Researcher: The target is coenzyme PQQ synthesis protein D (PqqD) from Clostridium collagenovorans: MIQDVIWETKGLIKKIEVINMEIKLNKNIVYRYESKLFGGKTFIFNINDQKILLSDILAFDILRLIENEARSVEEIICTMNEKYKRDISDKIRVFISKMCSNQILIQN

The starting nanobody, numbered sequentially rather than by an antibody scheme, is: EVQLVESGGGLVQAGGSLRLSCAASGRIFFILRMGWFRQAPGKERTFVARIVWFVGITYYADSVKGRFTISRDNAKNTVYLQMNSLKPEDTAIYYCAAEAFGSTGGLQDYWGQGTQVTVSS

Computed backbone of the complex, before any changes:
Amino acid sequence: MIQDVIWETKGLIKKIEVINMEIKLNKNIVYRYESKLFGGKTFIFNINDQKILLSDILAFDILRLIENEARSVEEIICTMNEKYKRDISDKIRVFISKMCSNQILIQN
Amino acid sequence: EVQLVESGGGLVQAGGSLRLSCAASGRIFFILRMGWFRQAPGKERTFVARIVWFVGITYYADSVKGRFTISRDNAKNTVYLQMNSLKPEDTAIYYCAAEAFGSTGGLQDYWGQGTQVTVSS
Repeated sequence: MIQDVIWETKGLIKKIEVINMEIKLNKNIVYRYESKLFGGKTFIFNINDQKILLSDILAFDILRLIENEARSVEEIICTMNEKYKRDISDKIRVFISKMCSNQILIQN
Repeated sequence: EVQLVESGGGLVQAGGSLRLSCAASGRIFFILRMGWFRQAPGKERTFVARIVWFVGITYYADSVKGRFTISRDNAKNTVYLQMNSLKPEDTAIYYCAAEAFGSTGGLQDYWGQGTQVTVSS
């Protein structure tokens, strides 16, 4: 679940700045969805630093959307809100911010 | 719970080969990584080789690159270490290690009992 991460706002990062940038998947990232593990988990592995992150099906959908082409945060939000039939914009912004801080996603 | 069992150690002449095996058994939901560490007499345990289970990517310590090969058998939850061109410096207890989700649901590190490898000159 993306919501497993508790984060505290220190006033250092504003959500508006995230929505305006184009992002792409970093070259050394491999990911895989495992449907049978704890109701479904996305494993995200960085070949260079060997770190593994666990997330959910939303992460898999976002990573697939951008694996071959950079997209704006707005495009990602619009696409995922349509797919999920609800406004999950804040969840997507939190996910993108976390992935950027872990160098899984990078600014294009 | 999760148990790692090493086999294949022994005495071998310099230049020779050995193949170590490590089978994971018990209630394993998902293996993230498996690999090998070694501890020479009077020294700290050091990394030898690791395989990332779901993608098959391998990593090696510089001292063994080109001589050792790690591989896996997914169906048996088993990892292998093929050790070629062995040197007396390779003499150590070799430990299997796994990072995995067991029956308790949390990600944990598991270690085997170790298997002795002795390389005579």

How does it sit?

Modeller: It covers target strands bearing Phe43, Phe45, Ile52 and Leu54, along with nearby loops. CDR1 and CDR3 reach the target's Leu37 and Phe38, while CDR2 lies over its Val30, Phe45 and Ile47. All structures and binding effects here are computed, not measured.

Researcher: In CDR1, Phe30 rests against the target's Glu34, Leu37 and Phe43. Is the F30I candidate a weaker or stronger partner?

Modeller: Weaker, the prediction suggests, and no reliable pose emerges. Branched isoleucine may fit poorly where the flat ring lies.

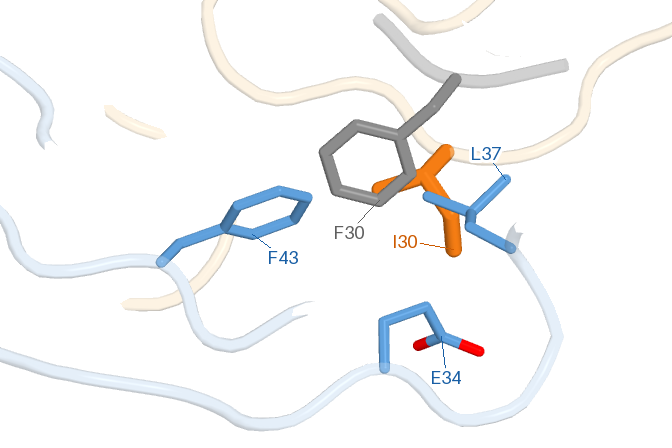
F30I near target Glu34, Leu37 and Phe43, with the old side chain gray, the new one orange and target residues blue. Only one of the repeated predictions is pictured each time, with dashes for its possible hydrogen bonds; the text counts only contacts that most of the models share.

Researcher: CDR1's Arg33 hydrogen-bonds to the backbone of target Gln50 and touches target Ile52. With R33V alone, would binding stay the same?

Modeller: No, it is predicted to fall sharply, with no dependable pose. Valine's short side chain cannot supply that bond, which probably matters.

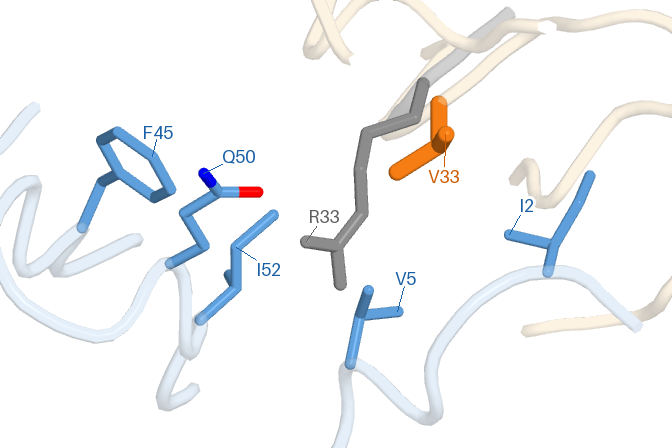
R33V near target Phe45, Gln50 and Ile52.

Researcher: CDR2's Phe54 contacts the target's Arg32, Phe43 and Phe45, with a backbone hydrogen bond to that arginine. Does F54L help or hurt?

Modeller: It helps in the model, and this candidate becomes the reference. Leucine still touches target Arg32 and Phe43, though the hydrogen bond drops out here. The pose shifts, bringing binder Val55 onto target Phe43 and binder Ile57 onto target Phe45. A smaller side chain may let CDR2 settle better.

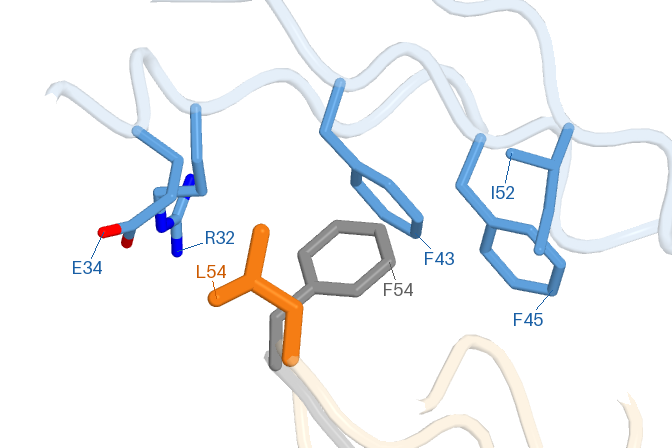
F54L near target Arg32, Phe43 and Phe45.

Researcher: Binder Arg33 still meets target Gln50 and Ile52. Might R33F be expected to bind more poorly?

Modeller: Yes, much poorer binding is expected. The ring reaches target Phe45 and Ile52, but the hydrogen bond and those new Val55 and Ile57 contacts vanish. Hydrophobic packing seems a poor substitute for arginine's bond.

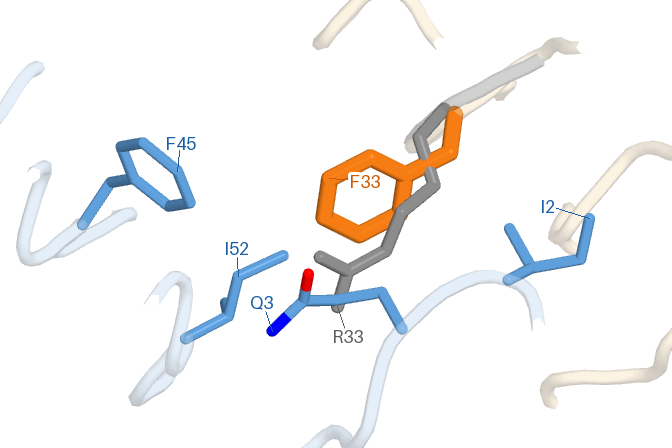
R33F near target Phe45 and Ile52, with the old binder overlaid on the new pose.

Researcher: Take F30L, L54T and Y59F together. Binder Phe30 touches target Glu34 and Leu37, and binder Leu54 touches target Arg32 and Phe43. CDR2's Tyr59 meets target Phe45 and Gln50 and hydrogen-bonds to the target's Ile47 backbone. Weaker or stronger?

Modeller: Far weaker, as modelled, and the pose is uncertain. Losing the tyrosine hydroxyl could contribute, but no change can be singled out.

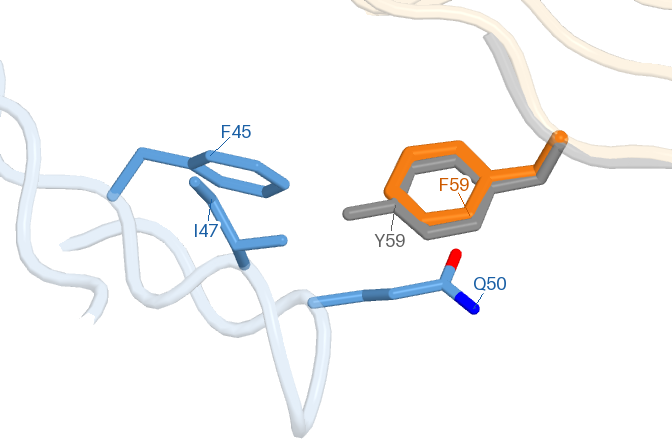
Y59F near target Phe45, Ile47 and Gln50, overlaid on the earlier pose.

Researcher: CDR1's Ile28 makes no lasting target contact. Would I28T leave binding unchanged?

Modeller: No, predicted binding increases, so the reference takes this change. Threonine also stays clear of the target. Binder Leu54 gains target Glu34, while binder Phe29 leaves target Leu37 and Phe38. These contacts don't explain the gain.

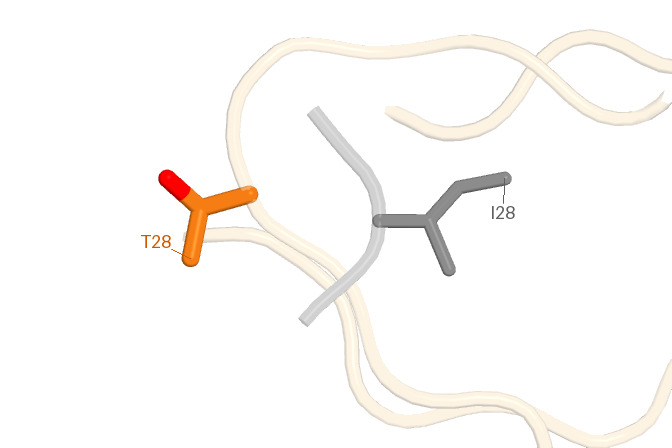
I28T, with the old binder overlaid on the new pose and no target residue close enough to draw.

Researcher: CDR1's Leu32 leans on target Ile52. Does L32F help or hurt?

Modeller: It hurts predicted binding badly. The ring adds target Phe45, but binder Phe30 loses target Glu34, binder Arg33 loses target Ile52, and binder Val52 loses target Phe43. With these neighbours, the extra bulk may be hard to accommodate.

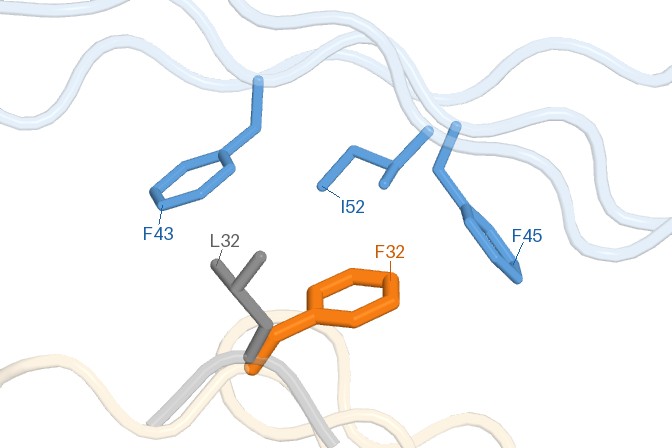
L32F near target Phe43, Phe45 and Ile52.

Researcher: Consider L32M, R50H and L54F. Binder Leu32 touches target Ile52, and CDR2's Arg50 hydrogen-bonds to target Gln50. Binder Leu54 contacts target Arg32, Glu34 and Phe43, with the backbone bond to Arg32 restored. Might binding be poorer?

Modeller: Yes, it is expected to be far poorer. Methionine adds target Leu37 and Phe43, but histidine only grazes target Gln50, and phenylalanine keeps the backbone bond without packing against target Arg32. The lost Gln50 bond and the restored ring are both plausible causes.

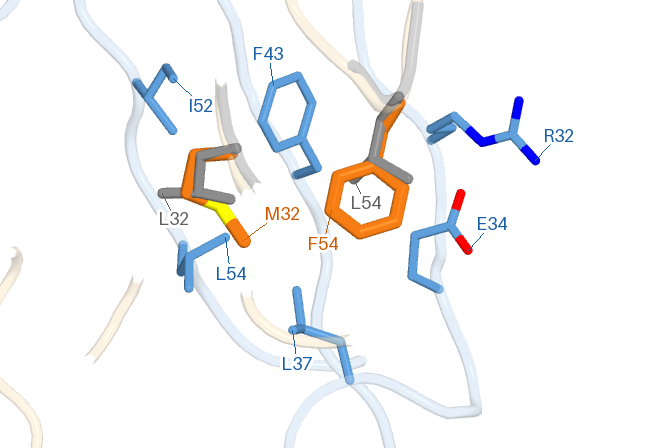
L54F and L32M near target Arg32, Glu34, Leu37, Phe43 and Ile52.

Researcher: What about R33M, F101K and G105M? Binder Arg33 meets target Gln50 and Ile52. In CDR3, Phe101 lies against target Leu37, Phe38 and Leu54, and Gly105 brushes target Phe38. Is this a weaker or stronger partner?

Modeller: Much weaker, by prediction, with no trustworthy pose. Removing arginine's bond or placing a charge on a hydrophobic patch could each be responsible.

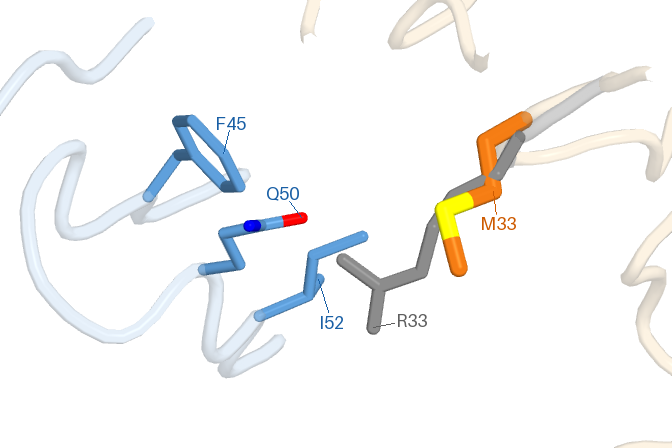
R33M near target Phe45, Gln50 and Ile52, overlaid on the earlier pose.

Researcher: In CDR2, Val52 touches target Phe43 and Phe45, and Val55 touches target Val30 and Phe43. With V52I and V55F, would binding remain the same?

Modeller: No, computed binding rises, and both changes enter the reference. Isoleucine keeps only target Phe45, while the new ring spans target Val30, Tyr31, Arg32, Phe43 and Phe45. That broad coverage of the strands could explain the gain, though neither change is isolated.

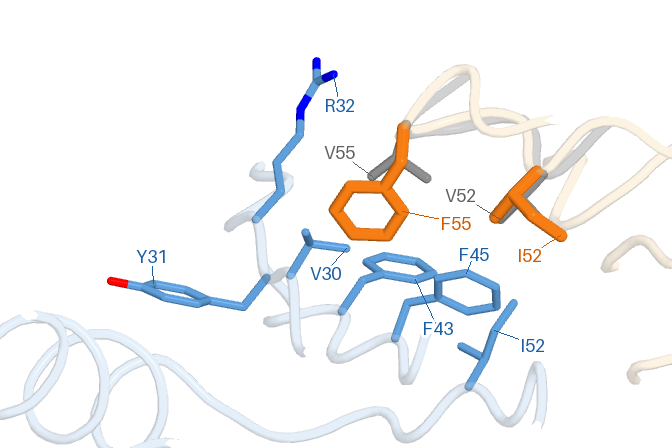
V55F and V52I near target Val30, Tyr31, Arg32, Phe43 and Phe45.

Researcher: Binder Arg33 and Tyr59 bond to the target backbone at Gln50 and Ile47, and touch target Ile52 and Phe45, respectively. Do R33L and Y59W help or hurt?

Modeller: They hurt greatly in the prediction, leaving the pose unresolved. Leucine cannot replace arginine's bond and tryptophan lacks tyrosine's hydroxyl, so both polar anchors may be lost.

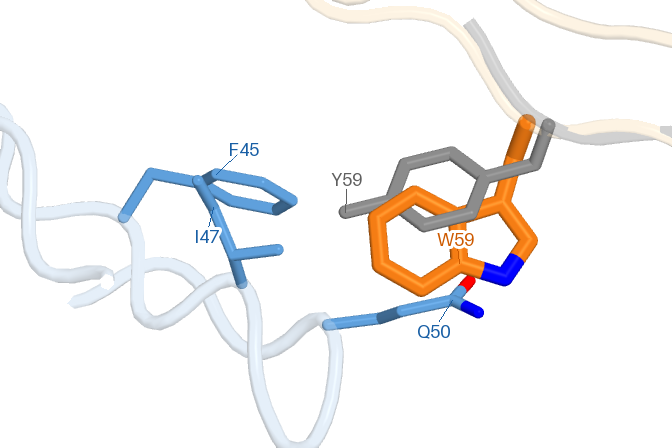
Y59W near target Phe45, Ile47 and Gln50.

Researcher: Binder Leu54 contacts target Arg32 and Phe43 and has its backbone bond. Might L54R bind more poorly?

Modeller: Yes, poorer binding is expected. Arginine keeps that bond and forms a salt bridge with target Glu34, but stops packing against target Arg32. Binder Phe30 also leaves target Glu34 and Phe43. The salt bridge apparently doesn't repay the disturbed packing.

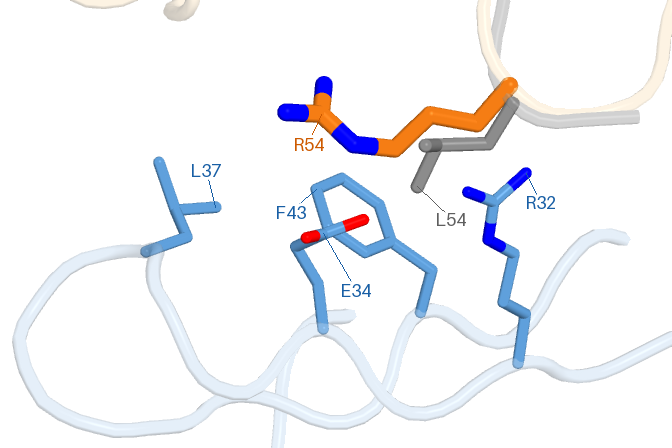
L54R near target Arg32, Glu34 and Phe43.

Researcher: Suppose F30S, L32F and G105L come together. Binder Phe30 touches target Glu34, Leu37 and Phe43, binder Leu32 touches target Phe43 and Ile52, and binder Gly105 skims target Phe38. Weaker or stronger?

Modeller: Stronger, the model indicates, and all three carry forward. Serine meets target Phe38, the new ring meets target Phe45 and Ile52, and leucine covers target Phe38 and Leu54. Binder Phe101 also gains target Phe43. L32F alone fares badly in an earlier reference, so context seems important. Perhaps serine frees room while leucine extends the hydrophobic contact, but their shares are unknown.

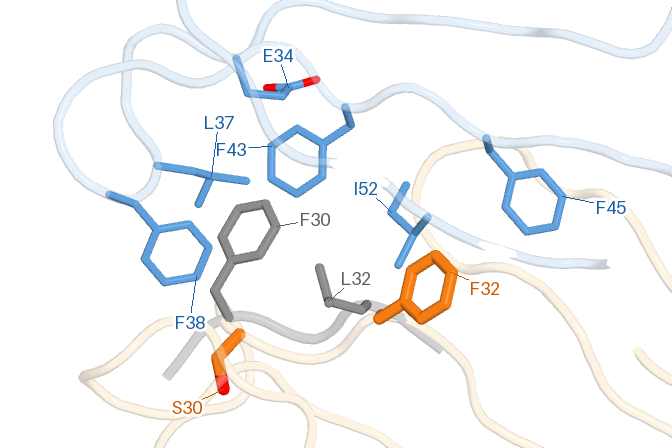
L32F and F30S near target Phe38, Phe43, Phe45 and Ile52.

Researcher: CDR3's Gly102 has no persistent target contact. If G102N were the only difference, would binding remain the same?

Modeller: Yes, it is predicted to stay about the same, and the reference keeps glycine. Asparagine finds no steady partner on the target either, which probably explains it.

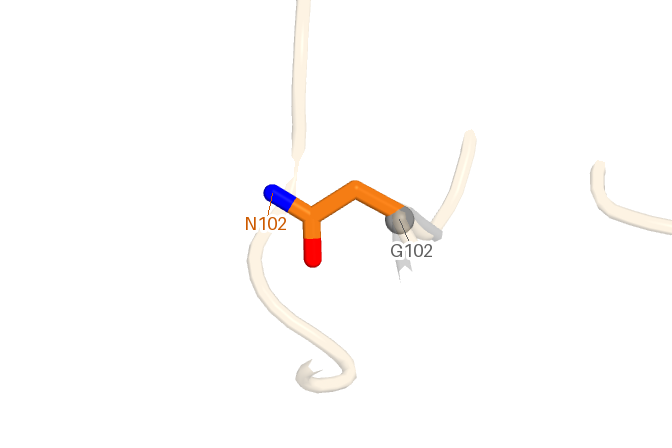
G102N, with no target residue close enough to draw.

Researcher: Binder Phe29 touches target Leu37 and Phe38, and binder Ile52 touches target Phe45. Binder Tyr59 meets target Phe45 and Gln50 and bonds to target Ile47. Do F29Y, I52V and Y59P help or hurt?

Modeller: Together they cut modelled binding sharply. The new tyrosine holds only target Phe38, and valine keeps target Phe45. Proline scarcely reaches target Gln50, and the hydrogen bonds from binder positions 50 and 59 disappear. That makes proline a likely, though unproven, culprit.

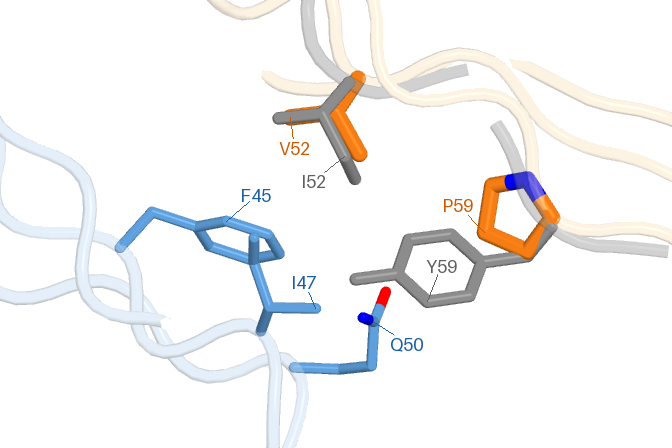
Y59P and I52V near target Phe45, Ile47 and Gln50.

Researcher: Binder Ser30 touches target Phe38, binder Arg33 bonds to target Gln50, and binder Phe55 spans target Val30, Tyr31, Arg32, Phe43 and Phe45. Might a candidate with S30I, R33F and F55V bind more poorly?

Modeller: Yes, far poorer binding is expected, and no pose is convincing. Losing arginine's bond and the broad ring contact could both contribute.

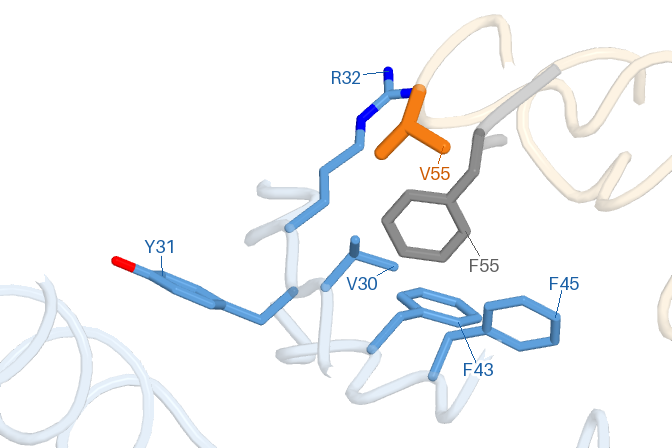
F55V near target Val30, Tyr31, Arg32, Phe43 and Phe45.

Researcher: Which design comes out best?

Modeller: The one carrying I28T, F30S, L32F, V52I, F54L, V55F and G105L. It has a confidently modelled interface and is predicted to bind far better than the start.

Its sequence is: EVQLVESGGGLVQAGGSLRLSCAASGRTFSIFRMGWFRQAPGKERTFVARIIWLFGITYYADSVKGRFTISRDNAKNTVYLQMNSLKPEDTAIYYCAAEAFGSTLGLQDYWGQGTQVTVSS

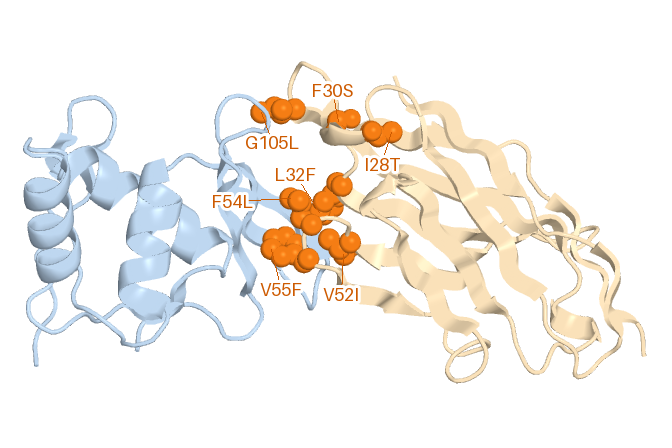
The final complex, with the target pale blue, the binder pale orange and side chains differing from the start as orange spheres.

Researcher: What does this target want from a binder?

Modeller: The predictions favor hydrophobic coverage held in place by hydrogen bonds. On the binder, Arg33, Arg50 and Tyr59 supply the bonds around target Ile47 and Gln50. Binder Phe55 covers the strands, Phe32, Ile52 and Ile57 meet target Phe45, and Phe29, Phe101 and Leu105 gather around target Phe38. Binder position 54 prefers leucine to phenylalanine or arginine, and threonine is favored at 28 for unclear reasons.

The predictions argue most clearly against hydrophobic replacements for binder Arg33. Changes at binder positions 50 and 59 also look risky, though they appear only in combinations. A ring at binder position 32 is favored only in company that includes Ser30 and Leu105, so added bulk needs judging together with its neighbours.